The target is a CPXCG motif-containing cysteine-rich protein from Enterobacteriaceae.

Target sequence: MSMVLYMCSSCKKEHKINLSDFDVWEETENCSSGLKREIWMKFEDECECGHDVEIMLNQTEYPIGVLNDIEVHSASNAGNIRVSSAA

Starting minibinder: NLNLLKKLLKKLIVKQFIMDAKRLQKAAKKLPGTSLSVSQVGDIVALGYVDSNGFTLPMVMDVKKRSPGRVRRHFKRILARVRERMALAQ

This is the structural model for those sequences.
């Protein structure tokens, strides 16, 4: 199970969440070098400080069989974002 | 009771999503190679979209663990993406 660490930019508190806490969807599309699979992961929550936190992660498999690392696509009020793989 | 209100609101949000998805499903029948499906089993809501350009979007969400606002925003995002792809499939 993968974990995500982030720091709220407003109150500077660190948070630990699971990828299971994300809203996940995937898309596929035929591309010139084969099938591309994109996995989108969105997390939204209200920090105890009252500010909204948003994290969007992306992971691409292209071509099929070549799975890239999870990347931070965008974030709002969240910094120091780290994604760790479950053992 | 706030928990009861959240449950009722989520039921309404899911109902609206299914209605909207079924309207898009009807529109998709007019497009070659395009289909959309939507279903609900308990707290699990699912949608499947494919088009003639080889694009697919399967979505599955368990709404039980999510707030009404989170569910509404996710459903809105998914439907907007489907509408965008349907426009490209014309």
């Amino acid at each position: 199970m993968s974990m995500v660490l982030y720091m709220c930019s407003s109150c500077k508190k660190e948070h630990k969440i699971n990828l299971s806490d994300f809203d996940v969807w995937e898309e596929t599309e035929n591309c010139s070098s084969g099938l591309k699979r994109e996995i989108w992961m969105k997390f939204e929550d209200e920090c105890e400080c009252g500010h909204d936190v948003e994290i969007m992660l992306n992971q691409t498999e292209y071509p099929i069989g070549v799975l890239n690392d999870i990347e931070v696509h965008s974030a709002s009020n969240a910094g120091n974002i780290r994604v760790s793989s479950a053992a | 009771n706030l928990n009861l209100l959240k449950k009722l609101l989520k039921k309404l949000i899911v109902k609206q999503f299914i209605m909207d998805a079924k309207r898009l499903q009807k529109a998709a029948k007019k497009l070659p190679g395009t289909s959309l499906s939507v279903s609900q089993v308990g707290d699990i809501v699912a949608l499947g979209y494919v088009d003639s350009n080889g694009f697919t979007l399967p979505m599955v969400m368990d709404v039980k663990k999510r707030s009404p606002g989170r569910v509404r925003r996710h459903f809105k995002r998914i439907l907007a993406r489907v509408r965008e792809r349907m426009a490209l499939a014309q």

Every structure and binding outcome here is a computed prediction, with no measurements behind it.

What happens to predicted binding if we go with Ala46Ser + Met59Ser in the binder? It improves. Position 46, on the binder's second strand, has no stable contact with the target before or after. On the third strand, Met59 has none either, while Ser59 just grazes the target's Val24 and Trp25. The binder's His74 also loses its contact with Trp25. These contacts don't explain the gain, but both mutations carry forward into the incumbent, the best design so far.

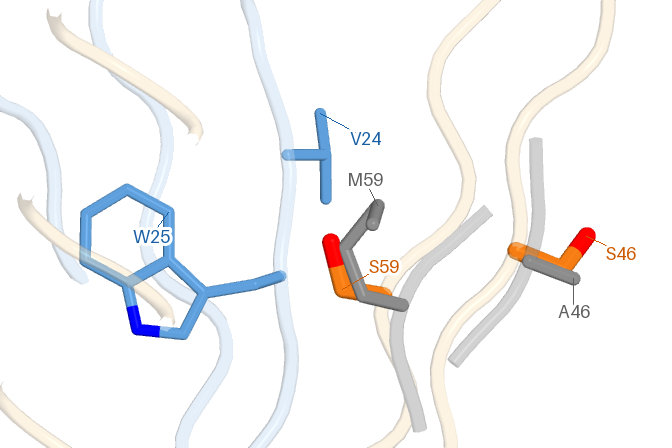
Ala46Ser + Met59Ser, with old side chains in gray, new ones in orange, and the target's Val24 and Trp25 in blue. The close-ups each come from a single predicted structure, whose polar contacts are dashed; the text goes by what most predictions agree on, which may be fewer bonds.

Will the target be bound less tightly after Val60Leu + Arg77Ser? Yes, far less tightly, the prediction says. In the incumbent, Val60 only brushes the target's Val24, while Arg77, on the second helix, lies against the target's Trp25 and Lys42. The candidate cannot be placed reliably on the target. Losing arginine's long side chain may outweigh any relief from the like charge of Lys42, though Leu60 could also contribute.

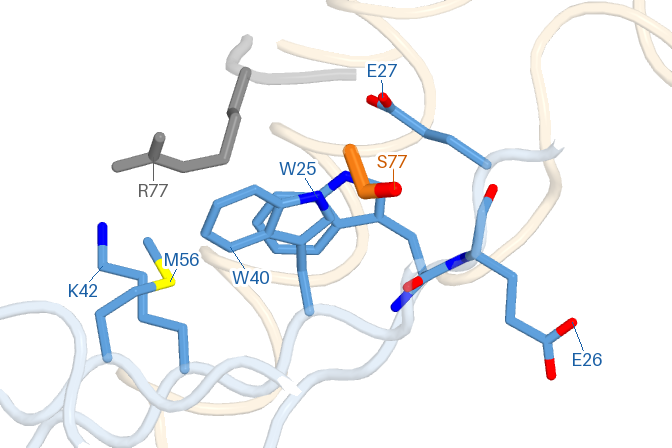
Arg77Ser laid onto the incumbent's pose, near target residues including Trp25 and Lys42.

Can Phe55Asn + Thr56Gln be regarded as beneficial for engaging the target? No, it is predicted to be highly detrimental. The binder's Phe55 rests against the target's Glu27, and Thr56 pairs backbone to backbone with the target's Thr28, with further hydrogen bonding to the same residue. No trustworthy complex emerges for the candidate. Flexible amides may suit this strand pairing less well than an aromatic ring and a branched threonine.

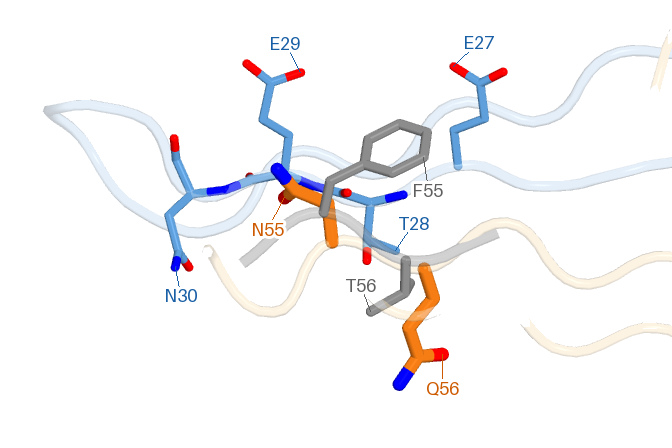
Phe55Asn + Thr56Gln laid onto the incumbent's pose, beside the target's Glu27 through Asn30.

How does Thr56Arg look for binding? Poor: predicted binding deteriorates sharply, and the binder's placement becomes uncertain. Threonine favors strands and holds a hydroxyl close to the backbone, so a long, charged arginine is probably a bad substitute opposite the target's Thr28.

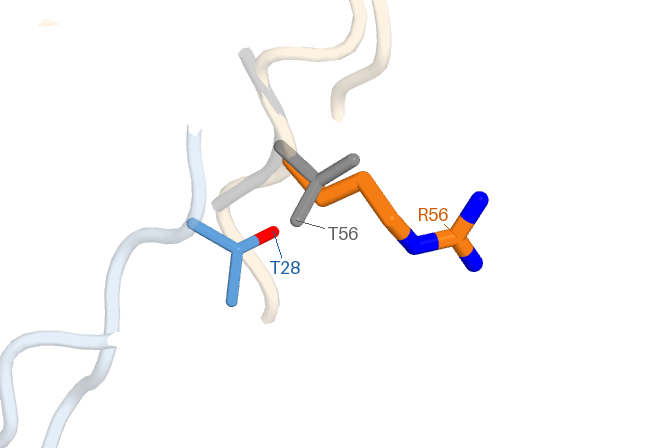
Thr56Arg and the target's Thr28.

What is the verdict on Arg66Tyr + Arg81Glu: tighter, looser or the same binding? Much looser, as modelled. The binder's loop residue Arg66 forms a salt bridge with the target's Asp23 and a hydrogen bond to its Phe22 backbone. Arg81, on the binder's second helix, forms a salt bridge with the target's Glu27. The candidate has no dependable bound structure, but removing both positive charges and putting an acid near Glu27 plausibly spoils the charge match.

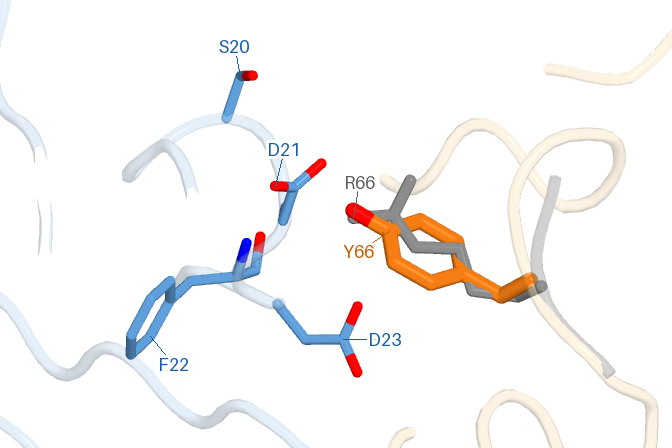
Arg66Tyr laid onto the incumbent's pose, beside the target's Ser20 through Asp23.

Is the Phe55Tyr candidate a poorer binder than the incumbent? Yes, it is predicted to be far poorer. The mutation adds only a hydroxyl to the ring resting on the target's Glu27, yet no convincing binding arrangement remains. The contacts don't explain so large an effect.

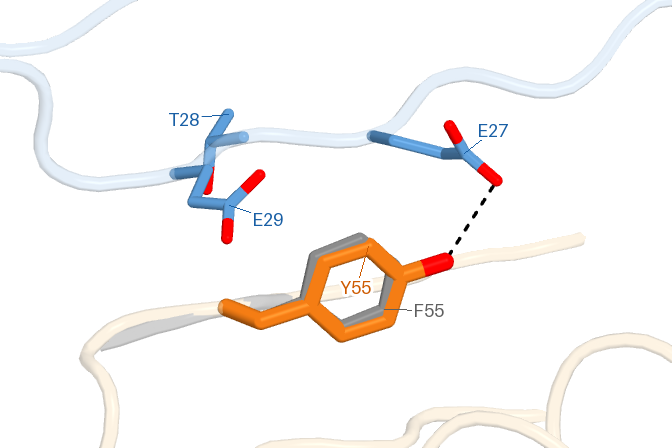
Phe55Tyr with the target's Glu27, Thr28 and Glu29.

What happens to binding with Arg81Met? It is predicted to get much weaker, leaving the binder's position in doubt. Arg81 both leans on the target's Glu27 and pairs with its charge. Methionine is long but neutral, which suggests that the charge is what counts.

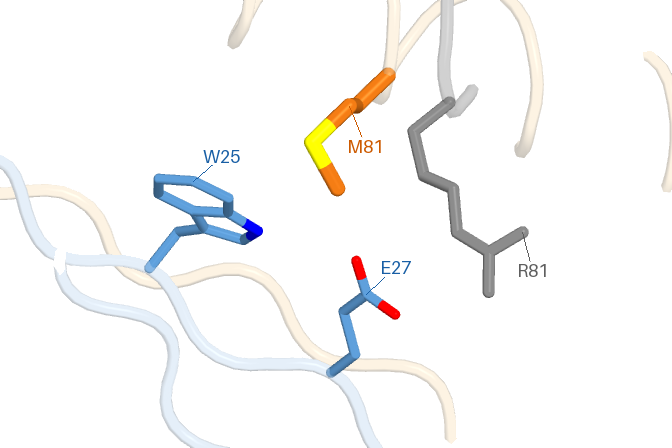
Arg81Met with the target's Trp25 and Glu27.

Will the target be bound less tightly after Pro58His? No, much more tightly, according to the prediction. Both residues make a backbone hydrogen bond from the third strand to the target's Glu26, and histidine actually gives up proline's packing there. With no new contact to credit, the benefit may lie in the backbone: proline lacks an amide hydrogen and fits poorly in a regular strand. His58 joins the incumbent.

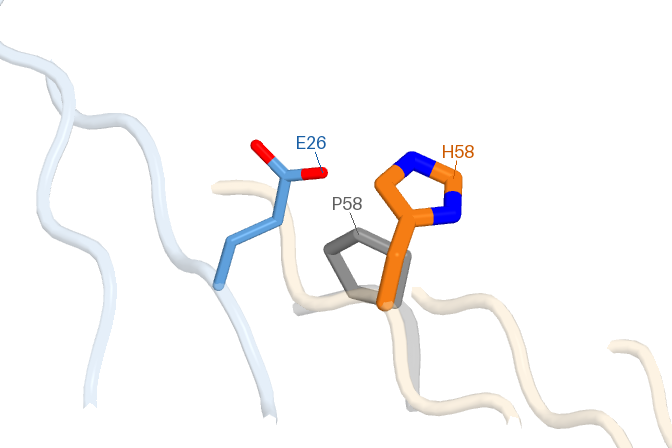
Pro58His and the target's Glu26.

Can Arg77Lys + Arg81Tyr be regarded as beneficial? No, it is strongly detrimental to computed binding. Lys77 still touches the target's Trp25, and Tyr81 hydrogen bonds to its Glu27, but the salt bridge to Glu27 disappears, as does the contact between the binder's Leu57 and that acid. New hydrogen bonds to the target's backbone at Ser20 and Thr28 apparently cannot compensate.

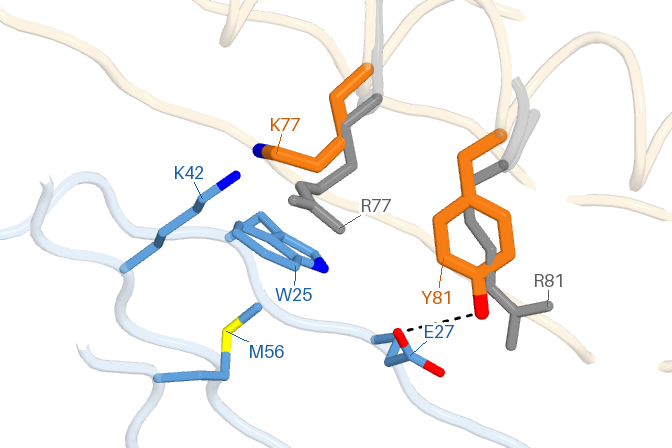
Arg77Lys + Arg81Tyr with target residues including Trp25, Glu27 and Lys42.

How does Thr56Asp + Arg73Glu look for binding? Poor, with a large predicted loss. Asp56 keeps only the backbone pairing with the target's Thr28. On the second helix, Arg73's salt bridge to the target's Glu44 gives way to a glancing contact between acids. The binder's Arg85 gains a salt bridge to the target's Glu29, but extra negative charge probably suits this acidic surface badly.

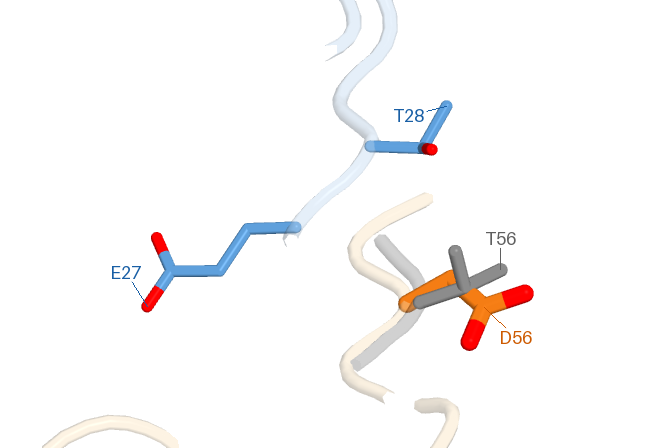
Thr56Asp with the target's Glu27 and Thr28.

Tighter, looser or the same with Thr56Asn? Looser, in the prediction. Again the backbone pairing with the target's Thr28 survives while the additional hydrogen bond goes. The binder's Phe55 and Arg85 gain contacts with the target's Glu29, yet the candidate falls short, suggesting that threonine's particular geometry matters more than polarity alone.

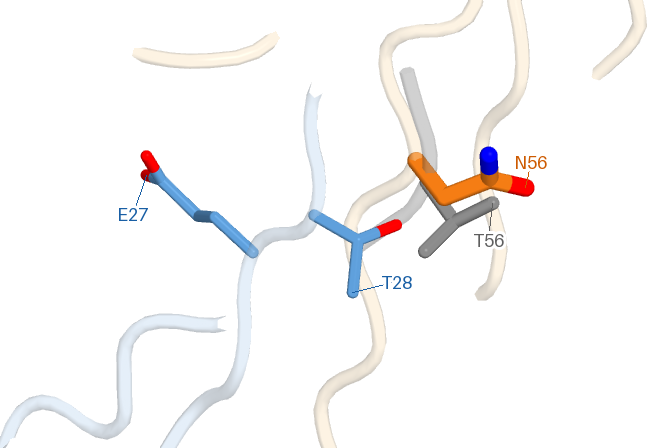
Thr56Asn with the target's Glu27 and Thr28.

Is the Phe55Tyr + Met61Tyr candidate a poorer binder than the incumbent? No, it is predicted to be about equivalent. These third-strand tyrosines keep the old packing and add hydrogen bonds, Tyr55 to the target's Glu27 and Tyr61 to its Asp23. The binder's Arg66 also reaches the target's Ser20 backbone, and Arg77 its Glu44. Extra contacts evidently need not help, and neither mutation is kept. Tyr55 was very costly earlier, so His58 or Tyr61 may be making it tolerable.

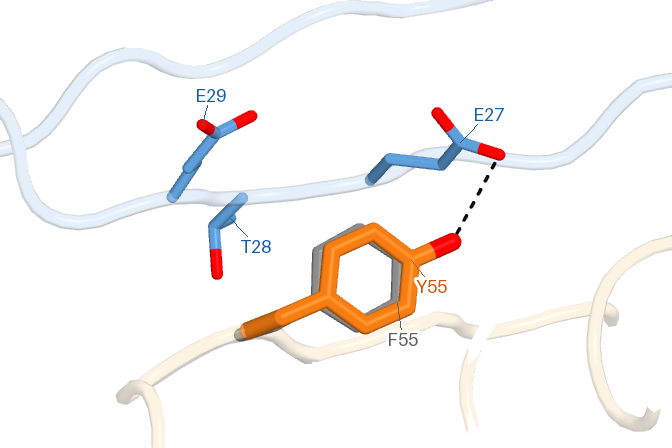
Phe55Tyr beside the target's Glu27, Thr28 and Glu29.

What happens if we go with Asp43Asn + Ser59Met? Predicted binding improves. The restored Met59 now settles against the target's Trp25, and the binder's Arg66 and Arg77 again pick up the target's Ser20 backbone and Glu44. Position 43, in a binder loop, makes no lasting target contact, though shedding a negative charge could help near an acidic partner. Since the earlier pair that removed Met59 also helped, methionine cannot take the credit alone. Both mutations enter the incumbent.

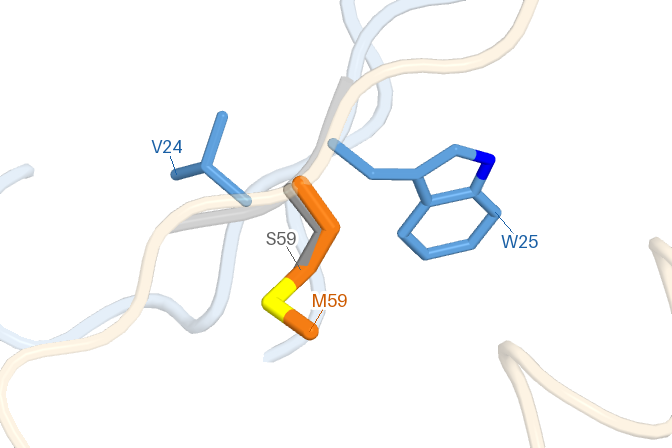
Ser59Met with the target's Val24 and Trp25.

Will the target be bound less tightly after Gly48Asn? No, about equally tightly, as computed. Neither residue at this second-strand position engages the target consistently, and the incumbent keeps its glycine.

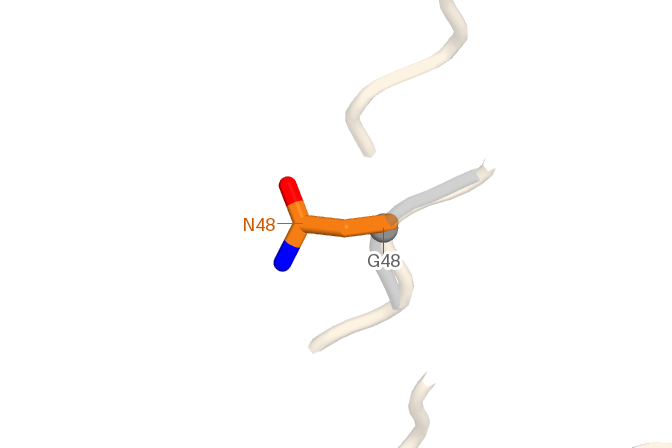
Gly48Asn, with no target residue near enough to draw.

Can Gly54His + Arg81His be regarded as beneficial? No, it is detrimental to modelled binding. On the third strand, His54 rests against the target's Asn30, which glycine only skimmed. His81 touches the target's Trp25, but the salt bridge to Glu27 is gone. Histidine is shorter than arginine and mostly uncharged, so that loss is the likely cause.

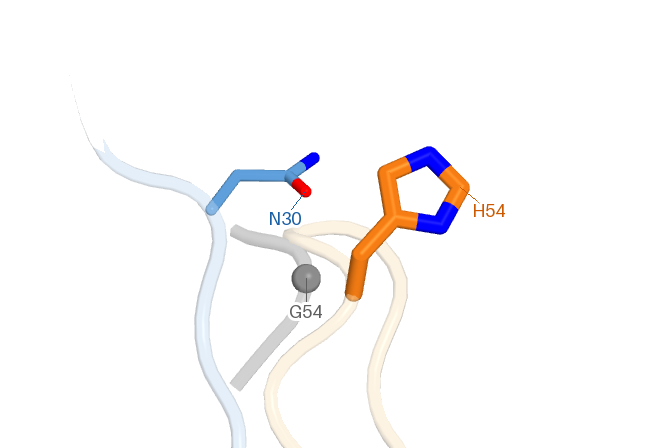
Gly54His and the target's Asn30.

How does His58Ala + Met59Trp look for binding? Poor: predicted binding falls steeply. Ala58 keeps the backbone bond to the target's Glu26, and Trp59 still meets its Trp25. Elsewhere, the binder's His74 gains contact with Trp25, while its Met61 loses the target's Asp23. The bulky tryptophan may shift the strand, or alanine may support it less well, but the two effects cannot be separated.

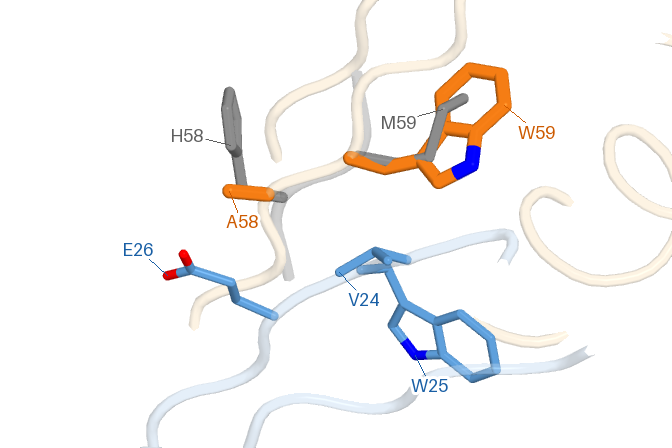
His58Ala + Met59Trp with the target's Val24, Trp25 and Glu26.

The best design overall carries Asp43Asn + Ala46Ser + Pro58His, with position 59 back at its original methionine. It is predicted to bind far better than the start, through a confidently modelled interface.

Final sequence: NLNLLKKLLKKLIVKQFIMDAKRLQKAAKKLPGTSLSVSQVGNIVSLGYVDSNGFTLHMVMDVKKRSPGRVRRHFKRILARVRERMALAQ

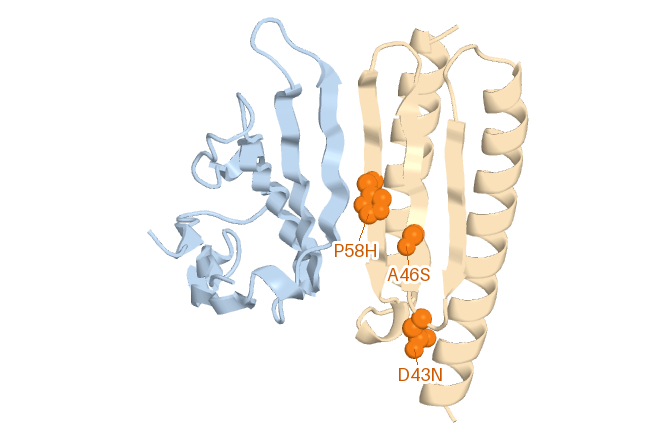
The final complex, with the target in pale blue, the binder in pale orange, and side chains that differ from the start as orange spheres.

The predictions favor a binder that pairs a strand with the target's Glu26 to Thr28 stretch. That strand does best with threonine at 56 and with histidine in place of proline at 58. Around it, the binder's nonpolar Leu57, Met59 and Ile78 cover the target's Trp25, while its Phe55 lies against the target's Glu27 and its Met61 and His74 against Asp23.

They also favor long, positive side chains facing the target's acids: the binder's Arg66 and Arg70 at Asp23, Arg73 and Arg77 at Glu44, and Arg81 at Glu27. The case is clearest for Arg81, where every replacement tried, alone or paired, lowers predicted binding. The things to avoid are removing or reversing these charges, replacing Thr56, keeping proline in the pairing strand, and assuming that an added hydrogen bond will make a better design.